Student: The target is a DUF3786 domain-containing protein, with this sequence: MANRARMRGFATPKLSFAHRNHRGDLELCVPHRMALLPLSTLRRLARPDRCTAKPSAKIELPALSSVATILGWRFLIFDKTVLETIAAAHAVFTDESGYRLAELNEGPYVTGFLKALQAPAVRRAISADRDDDKPGEPMLLLAPAICFAGLWIRHQDSDKDFILPMDPNLLPAFHNVTPTEVLTALVRASIAVPTDSASAG

The starting nanobody is: EVQLVESGGGLVQPGGSLRLSCAASGGTSDNLNMGWFRQAPGKEREFVAAIDDVIGLRAYADSVKGRFTISADNSKNTAYLQMNSLKPEDTAVYYCAKANKGGSLDWGQGTLVTVSS

The predicted pose of the binder on its target:
């Protein structure tokens, strides 16, 4: 079984989306980039000598931004006829037609992202009442092999960055955690993931 | 059980401004997905603007972009529509709407806006 997140499909989701978008019922909003931490990347950072009973040595990890892979843009889909966010879409750019829908997400994955956006720290960061900095950029951080997803608020000054995990397994869900703490936890968790399993896929 | 009360409509000359208010009662302060729709005589009701403060969304119909601004005051459960540079084509009954738990909308009674010299 693949330990990757499963897509919840509907009969004709792409057709329904295109038809409603053509009528002007939908608003694409809250553009955010998607960032991926592949298992191979995490395992490279988790070299065996870092996991043995080494004395006190600090695990010196690179910045999260230097190891995460940007997958492209994701948007929330707001339905004007009911005034609610109903889905999220991962968009890809093509030379022939511009952007097209590559993937449509509904249900709990969208619900967790919306809940993270409600957190007071996130609302303050993306609104930025002070004049000393630009608002934070919301990003979706994924480590699928570990079933991790988090909202990463990225700033020009990376010292201001924080992440809200959306799953309580490794880190407190919906509480501010630093990028370094997240990467450390993910690297450590990657050791326990099976390296090869026909059943795990 | 959510009550929506619009106010601020009236008669205004072309190029003028009005500010509509929509006060919601009976709901919670953490659910301010609200919007404005309008219906001109002989026409279907159409979307004008929406706000969702949780996601920072402010959406507008193309016909009003740059002239209308939606805002909200969560402490008062009130949404506002600032309408500037009004045109005769903006004449309509304006309705406030709020998303409900059933996947549809609760509606206000409407407030008339007339733009005429």
């Amino acid at each position: 079984m693949a330990n990757r997140a499963r897509m919840r499909g509907f009969a004709t989701p792409k057709l329904s989306f295109a038809h409603r978008n053509h009528r002007g019922d939908l608003e694409l909003c809250v553009p955010h980039r998607m960032a991926l931490l592949p298992l191979s990347t995490l395992r490279r950072l988790a070299r065996p000598d870092r996991c043995t009973a080494k004395p006190s040595a600090k695990i010196e990890l690179p910045a999260l931004s230097s190891v995460a892979t940007i997958l492209g843009w994701r948007f929330l889909i707001f339905d004007k006829t009911v005034l609610e966010t109903i889905a999220a879409a991962h968009a890809v750019f093509t030379d022939e037609s511009g952007y097209r829908l590559a993937e449509l997400n509904e249900g709990p994955y969208v619900t967790g992202f919306l809940k993270a956006l409600q957190a007071p720290a996130v609302r303050r960061a993306i609104s930025a009442d002070r004049d000393d900095d630009k608002p934070g950029e919301p990003m979706l951080l994924l480590a699928p092999a570990i079933c991790f997803a988090g909202l990463w608020i990225r700033h020009q000054d990376s010292d201001k960055d924080f992440i809200l995990p959306m799953d309580p397994n490794l880190l407190p869900a919906f509480h501010n955690v630093t990028p370094t703490e997240v990467l450390t936890a993910l690297v450590r968790a990657s050791i326990a993931v099976p390296t090869d399993s026909a059943s795990a896929g | 059980e959510v009550q929506l009360v619009e106010s601020g409509g009236g008669l205004v000359q072309p190029g003028g401004s009005l500010r509509l208010s929509c006060a919601a009662s009976g709901g919670t302060s953490d659910n301010l997905n609200m919007g404005w729709f309008r219906q001109a005589p002989g026409k279907e009701r159409e979307f004008v603007a929406a706000i969702d403060d949780v996601i920072g969304l402010r959406a507008y119909a193309d016909s009003v972009k740059g002239r209308f601004t939606i805002s909200a005051d969560n402490s008062k459960n009130t949404a506002y529509l600032q309408m500037n540079s009004l045109k005769p084509e903006d004449t309509a009954v304006y309705y406030c709407a709020k998303a409900n738990k059933g996947g549809s909308l609760d509606w206000g009674q409407g407030t008339l806006v007339t733009v005429s010299s």

Tutor: Every structure and binding verdict here comes from prediction rather than measurement.

Student: The first mutant is D52F/I55T, in the binder's CDR2, numbering sequentially along each chain. D52 grazes the target's F78 and T85, while I55 rests against its V30, L76 and L117. Does the pair improve binding, or is it a liability?

Tutor: It's predicted to be a severe liability. No reliable binding pose emerges, so there are no new contacts to read. Crowding at 52 or a more polar residue at 55 could be responsible.

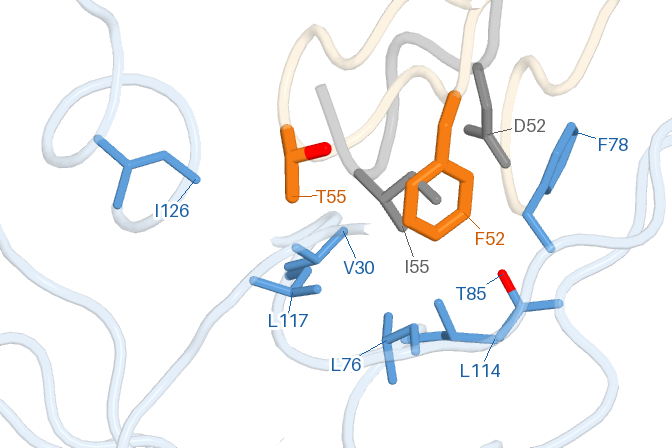
D52F/I55T near target V30, L76, F78 and L117, with old side chains grey, new ones orange and target residues blue. In every panel, a dashed line is a polar contact in that particular model; only those that persist from model to model count as bonds in the text.

Student: In CDR3, G103 only brushes target V82. Does G103K favour binding or disfavour it?

Tutor: Favours it, by prediction, so this mutant becomes the reference. The lysine also just brushes V82, but the backbones of binder K101 and G102 gain hydrogen bonds to target E84, while binder I55 leaves L76 and L117. The benefit may be indirect, through the loop's shape.

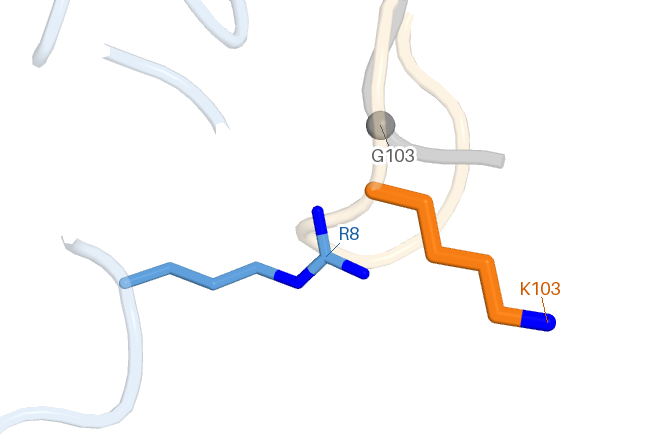
G103K, shown with target R8.

Student: Binder G35, in CDR1, lightly touches target L83, and L57, in CDR2, lies against C29 and F78. Is G35N/L57I predicted to bind more strongly?

Tutor: No, it appears to bind far more weakly, and in a different pose. N35 skims target L28 and F75, while I57 meets V30, P31, I126 and P138. Either mutation might spoil the original fit.

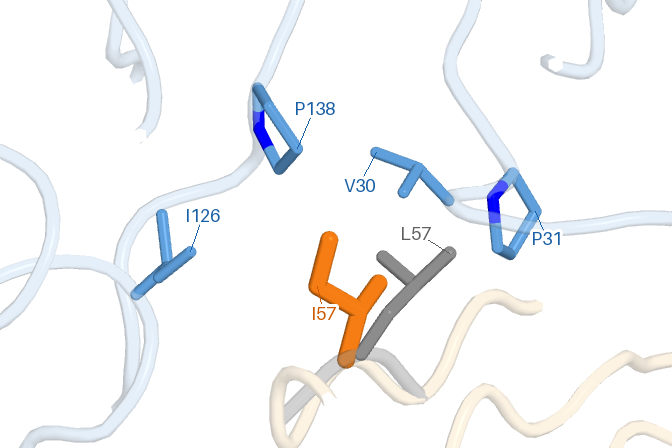
L57I with target V30, P31, I126 and P138, the old binder superimposed on the new pose.

Student: Binder I55 now contacts target V30, and L105 in CDR3 sits against T81, V82 and L83. Does I55V/L105G improve binding, or is it a liability?

Tutor: It's a predicted liability. V55 touches target C29 and V30, but G105 makes no lasting contact. Losing the leucine's hydrophobic packing seems the likelier cause, though this pair alone cannot show that.

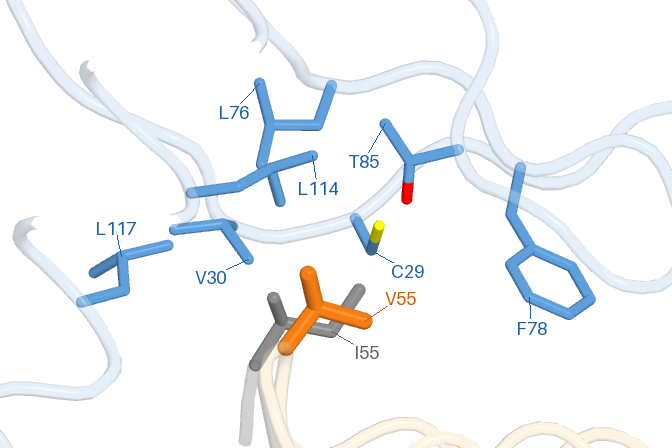
I55V among target C29, V30, L76 and F78.

Student: G56 in CDR2 has no stable contact with the target. Does G56F favour binding or disfavour it?

Tutor: Favours it in the model, and it joins G103K in the reference. The ring lies against target R123 and I126. Binder D52 and I55 also gain contact with F78, while L57 loses C29 and A59 loses E27. The ring probably buries helix surface that glycine cannot reach.

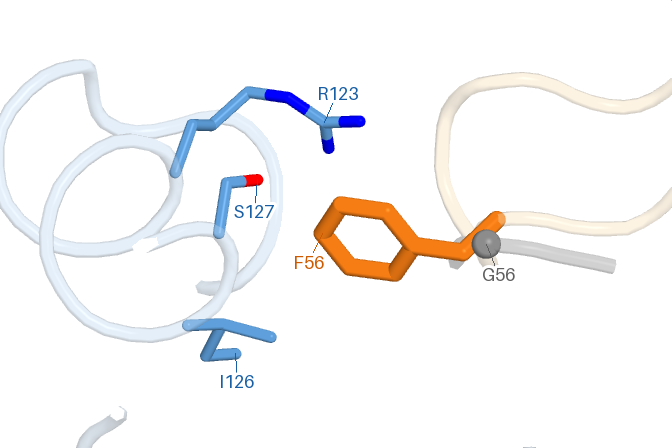
G56F beside target R123, I126 and S127.

Student: Back to binder L105, against target T81, V82 and L83. Is L105W predicted to bind more strongly?

Tutor: No, it appears to bind more weakly. Tryptophan touches the same residues, so the contacts don't explain the drop. Perhaps leucine's size and shape simply fit better.

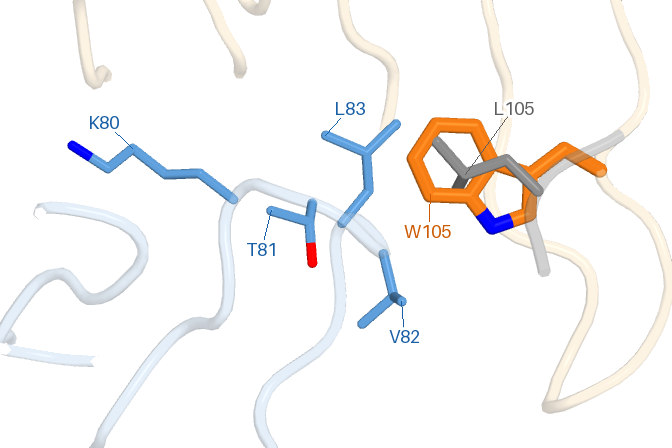
L105W beside target K80, T81, V82 and L83.

Student: Binder L57 leans on target F78. Does L57W improve binding, or is it a liability?

Tutor: It's a large liability in the prediction. W57 contacts target E27 and C29 instead of F78. Its neighbours shift too: I55 trades target F78 for L117, F56 loses I126, and V54 loses a backbone hydrogen bond to R123. The bulky ring seems to displace CDR2.

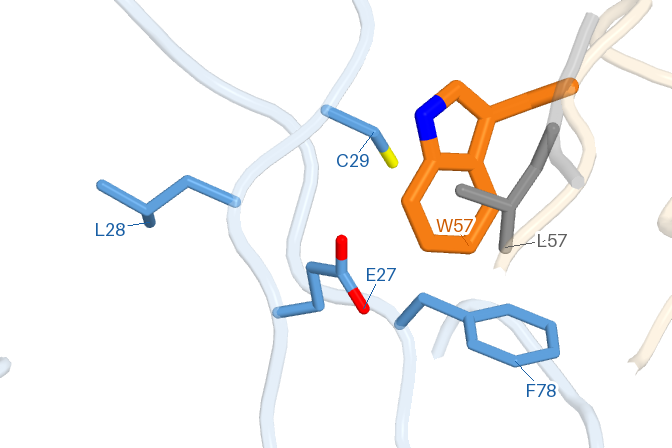
L57W with target E27, L28, C29 and F78.

Student: Binder F56 covers target R123 and I126, and A99 in CDR3 nestles against L83 and E84. Does F56R/A99K favour binding or disfavour it?

Tutor: Disfavours it, as modelled. R56 touches target I126 and S127 and hydrogen-bonds to the I126 backbone. Binder K99 forms a salt bridge with E84, and binder D53 another with R123. However, backbone hydrogen bonds from D53 and V54 to R123, and from K101 to E84, disappear. The new charge pairs may not repay the cost of shedding water and rearranging the loops, but neither mutation can be blamed alone.

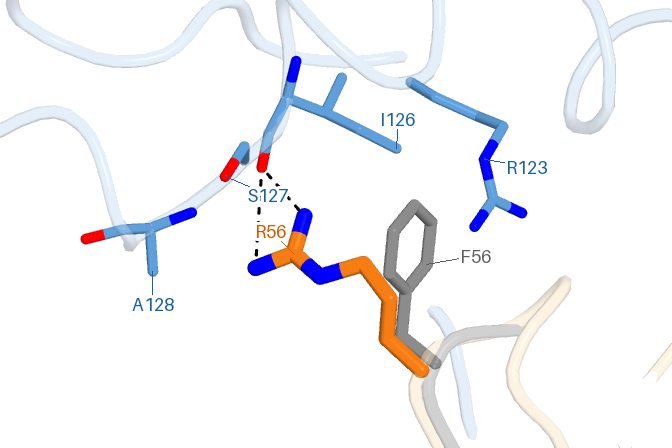
F56R near target R123, I126, S127 and A128.

Student: N31 in CDR1 just reaches target Q118, and binder I55 now touches C29, V30 and F78. Is N31F/I55V predicted to bind more strongly?

Tutor: Yes, it appears to, and both mutations enter the reference. F31 has no persistent contact, V55 keeps C29 and V30, and binder A59 regains target E27. That doesn't clearly explain the gain or assign the credit. It does add to the suspicion that L105G is the harmful half of I55V/L105G.

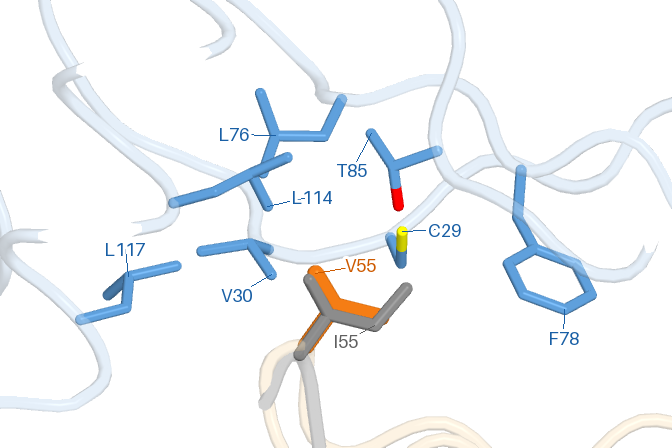
I55V with target C29, V30, F78 and L117.

Student: Binder V54 rests on target Q118 and makes a backbone hydrogen bond to R123. Does V54I improve binding, or is it a liability?

Tutor: Neither; it's predicted to be neutral, so the reference keeps valine. Isoleucine preserves both interactions, and its extra carbon apparently finds little to bury.

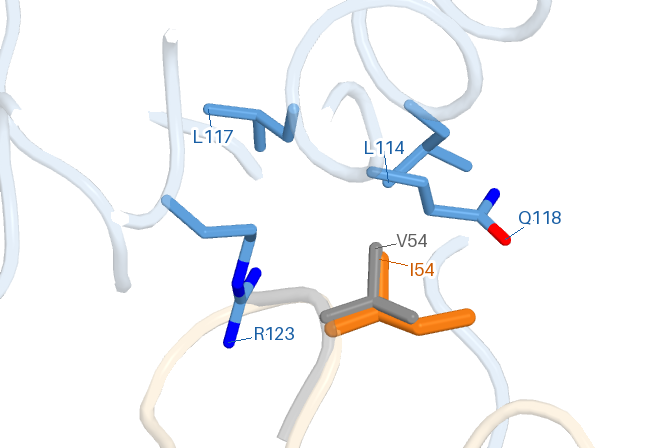
V54I near target L114, L117, Q118 and R123.

Student: Binder A99 sits against target L83 and E84. Does A99G favour binding or disfavour it?

Tutor: Neither, the prediction suggests. Glycine only skims target V82, L83 and E84, while binder N100 gains a backbone hydrogen bond to E84. That may offset the lost packing.

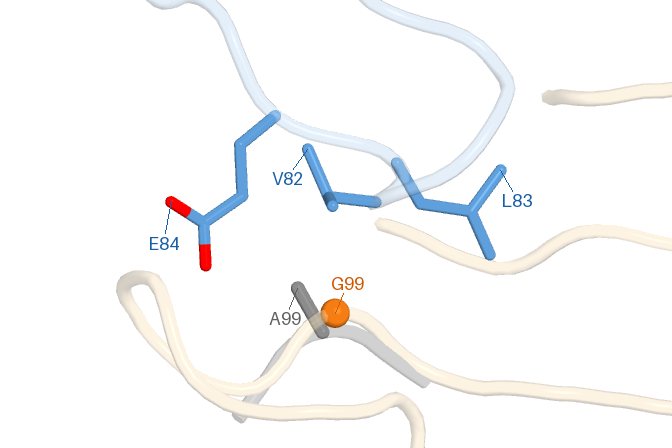
A99G beside target V82, L83 and E84.

Student: R58 in CDR2 makes no consistent target contact. Is R58D predicted to bind more strongly?

Tutor: No, it appears comparable. D58 finds no partner either, although binder D53 gains a salt bridge to target R123. The charge reversal is probably tolerated because it lies outside the contact surface.

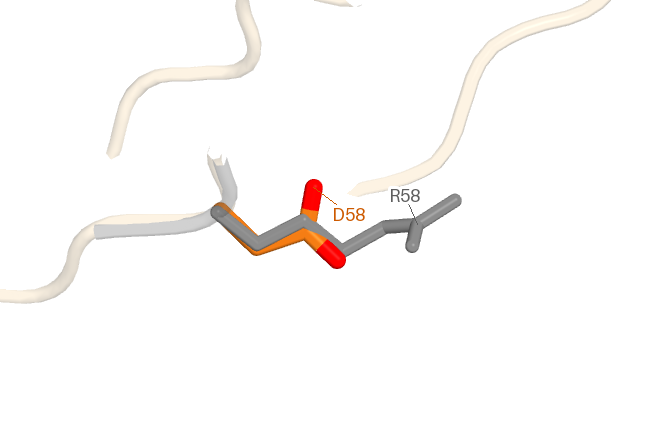
R58D, with no target residue near enough to draw.

Student: Binder D53 hydrogen-bonds through its backbone to target R123. Does D53T improve binding, or is it a liability?

Tutor: Neither; it's neutral in the model. Threonine keeps that bond, which presumably depends little on the side chain.

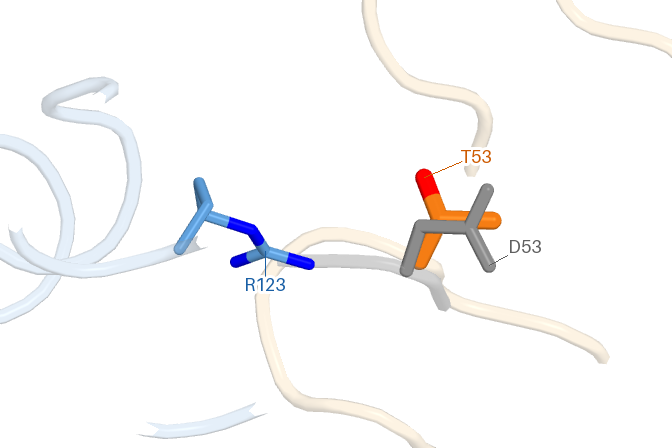
D53T beside target R123.

Student: S29 in CDR1 has no regular target partner, and binder V54 still meets Q118 and R123. Does S29F/V54I favour binding or disfavour it?

Tutor: Neither, going by the prediction. F29 doesn't engage the target, and I54 repeats valine's interactions. Added hydrophobic bulk seems to offer little without a surface to cover.

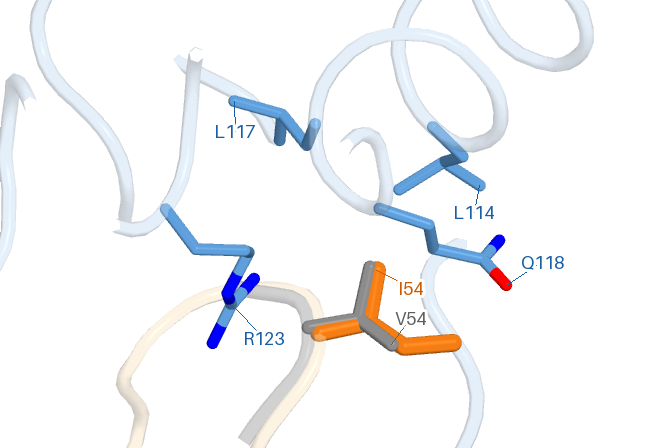
V54I with target L114, L117, Q118 and R123.

Student: The backbone of binder G102 hydrogen-bonds to target E84. Is G102D predicted to bind more strongly?

Tutor: No, it appears comparable. D102 loses steady contact, and binder K101's bond to E84 goes too, perhaps because the two acids repel. Those bonds therefore look dispensable, and are unlikely to explain the benefit of G103K by themselves.

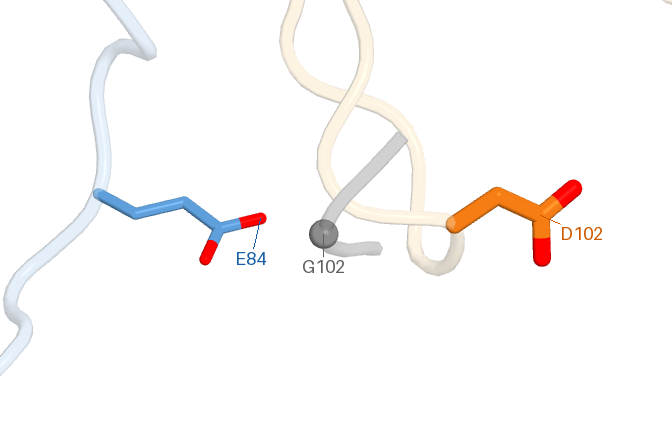
G102D near target E84.

Student: Which design comes out best overall?

Tutor: The reference carrying N31F/I55V/G56F/G103K. It is predicted to bind far better than the start, with a confidently modelled interface. Its sequence is: EVQLVESGGGLVQPGGSLRLSCAASGGTSDFLNMGWFRQAPGKEREFVAAIDDVVFLRAYADSVKGRFTISADNSKNTAYLQMNSLKPEDTAVYYCAKANKGKSLDWGQGTLVTVSS

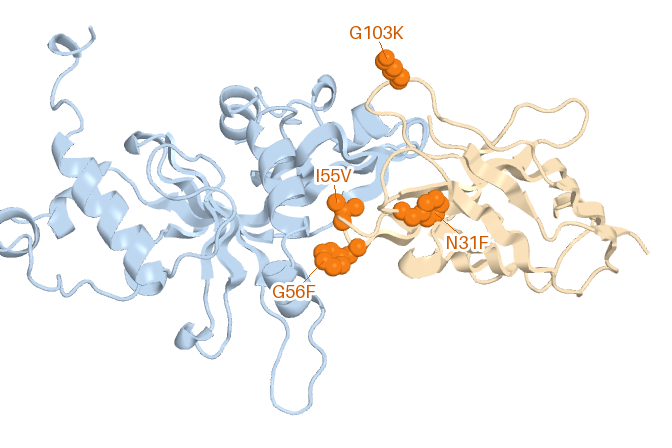
The final complex, with the target pale blue, the binder pale orange and the N31F/I55V/G56F/G103K side chains as orange spheres.

Student: So what does this target want from a binder?

Tutor: The predictions favour snug hydrophobic packing, edged with backbone hydrogen bonds. Around target L83, binder F37, A99 and L105 supply the packing, while N33 bonds to the L83 backbone and F47 rests on nearby K80. Binder A50, D52 and L57 cover target F78, V55 covers C29 and V30, and V54 and F56 reach the helical residues Q118, R123 and I126.

They favour an aromatic ring at binder position 56, leucine at 57 and 105, and lysine over glycine at 103. Valine at 55 does well together with phenylalanine at 31. Alanine or glycine serves at 99, and valine or isoleucine at 54, while the mutations at 29, 53, 58 and 102 make little difference.

They argue against tryptophan at 57 or 105. From paired mutations only, they also caution against D52F/I55T, G35N/L57I, removing the side chain at 105, and trading the packing at 56 and 99 for charges, even when new salt bridges form.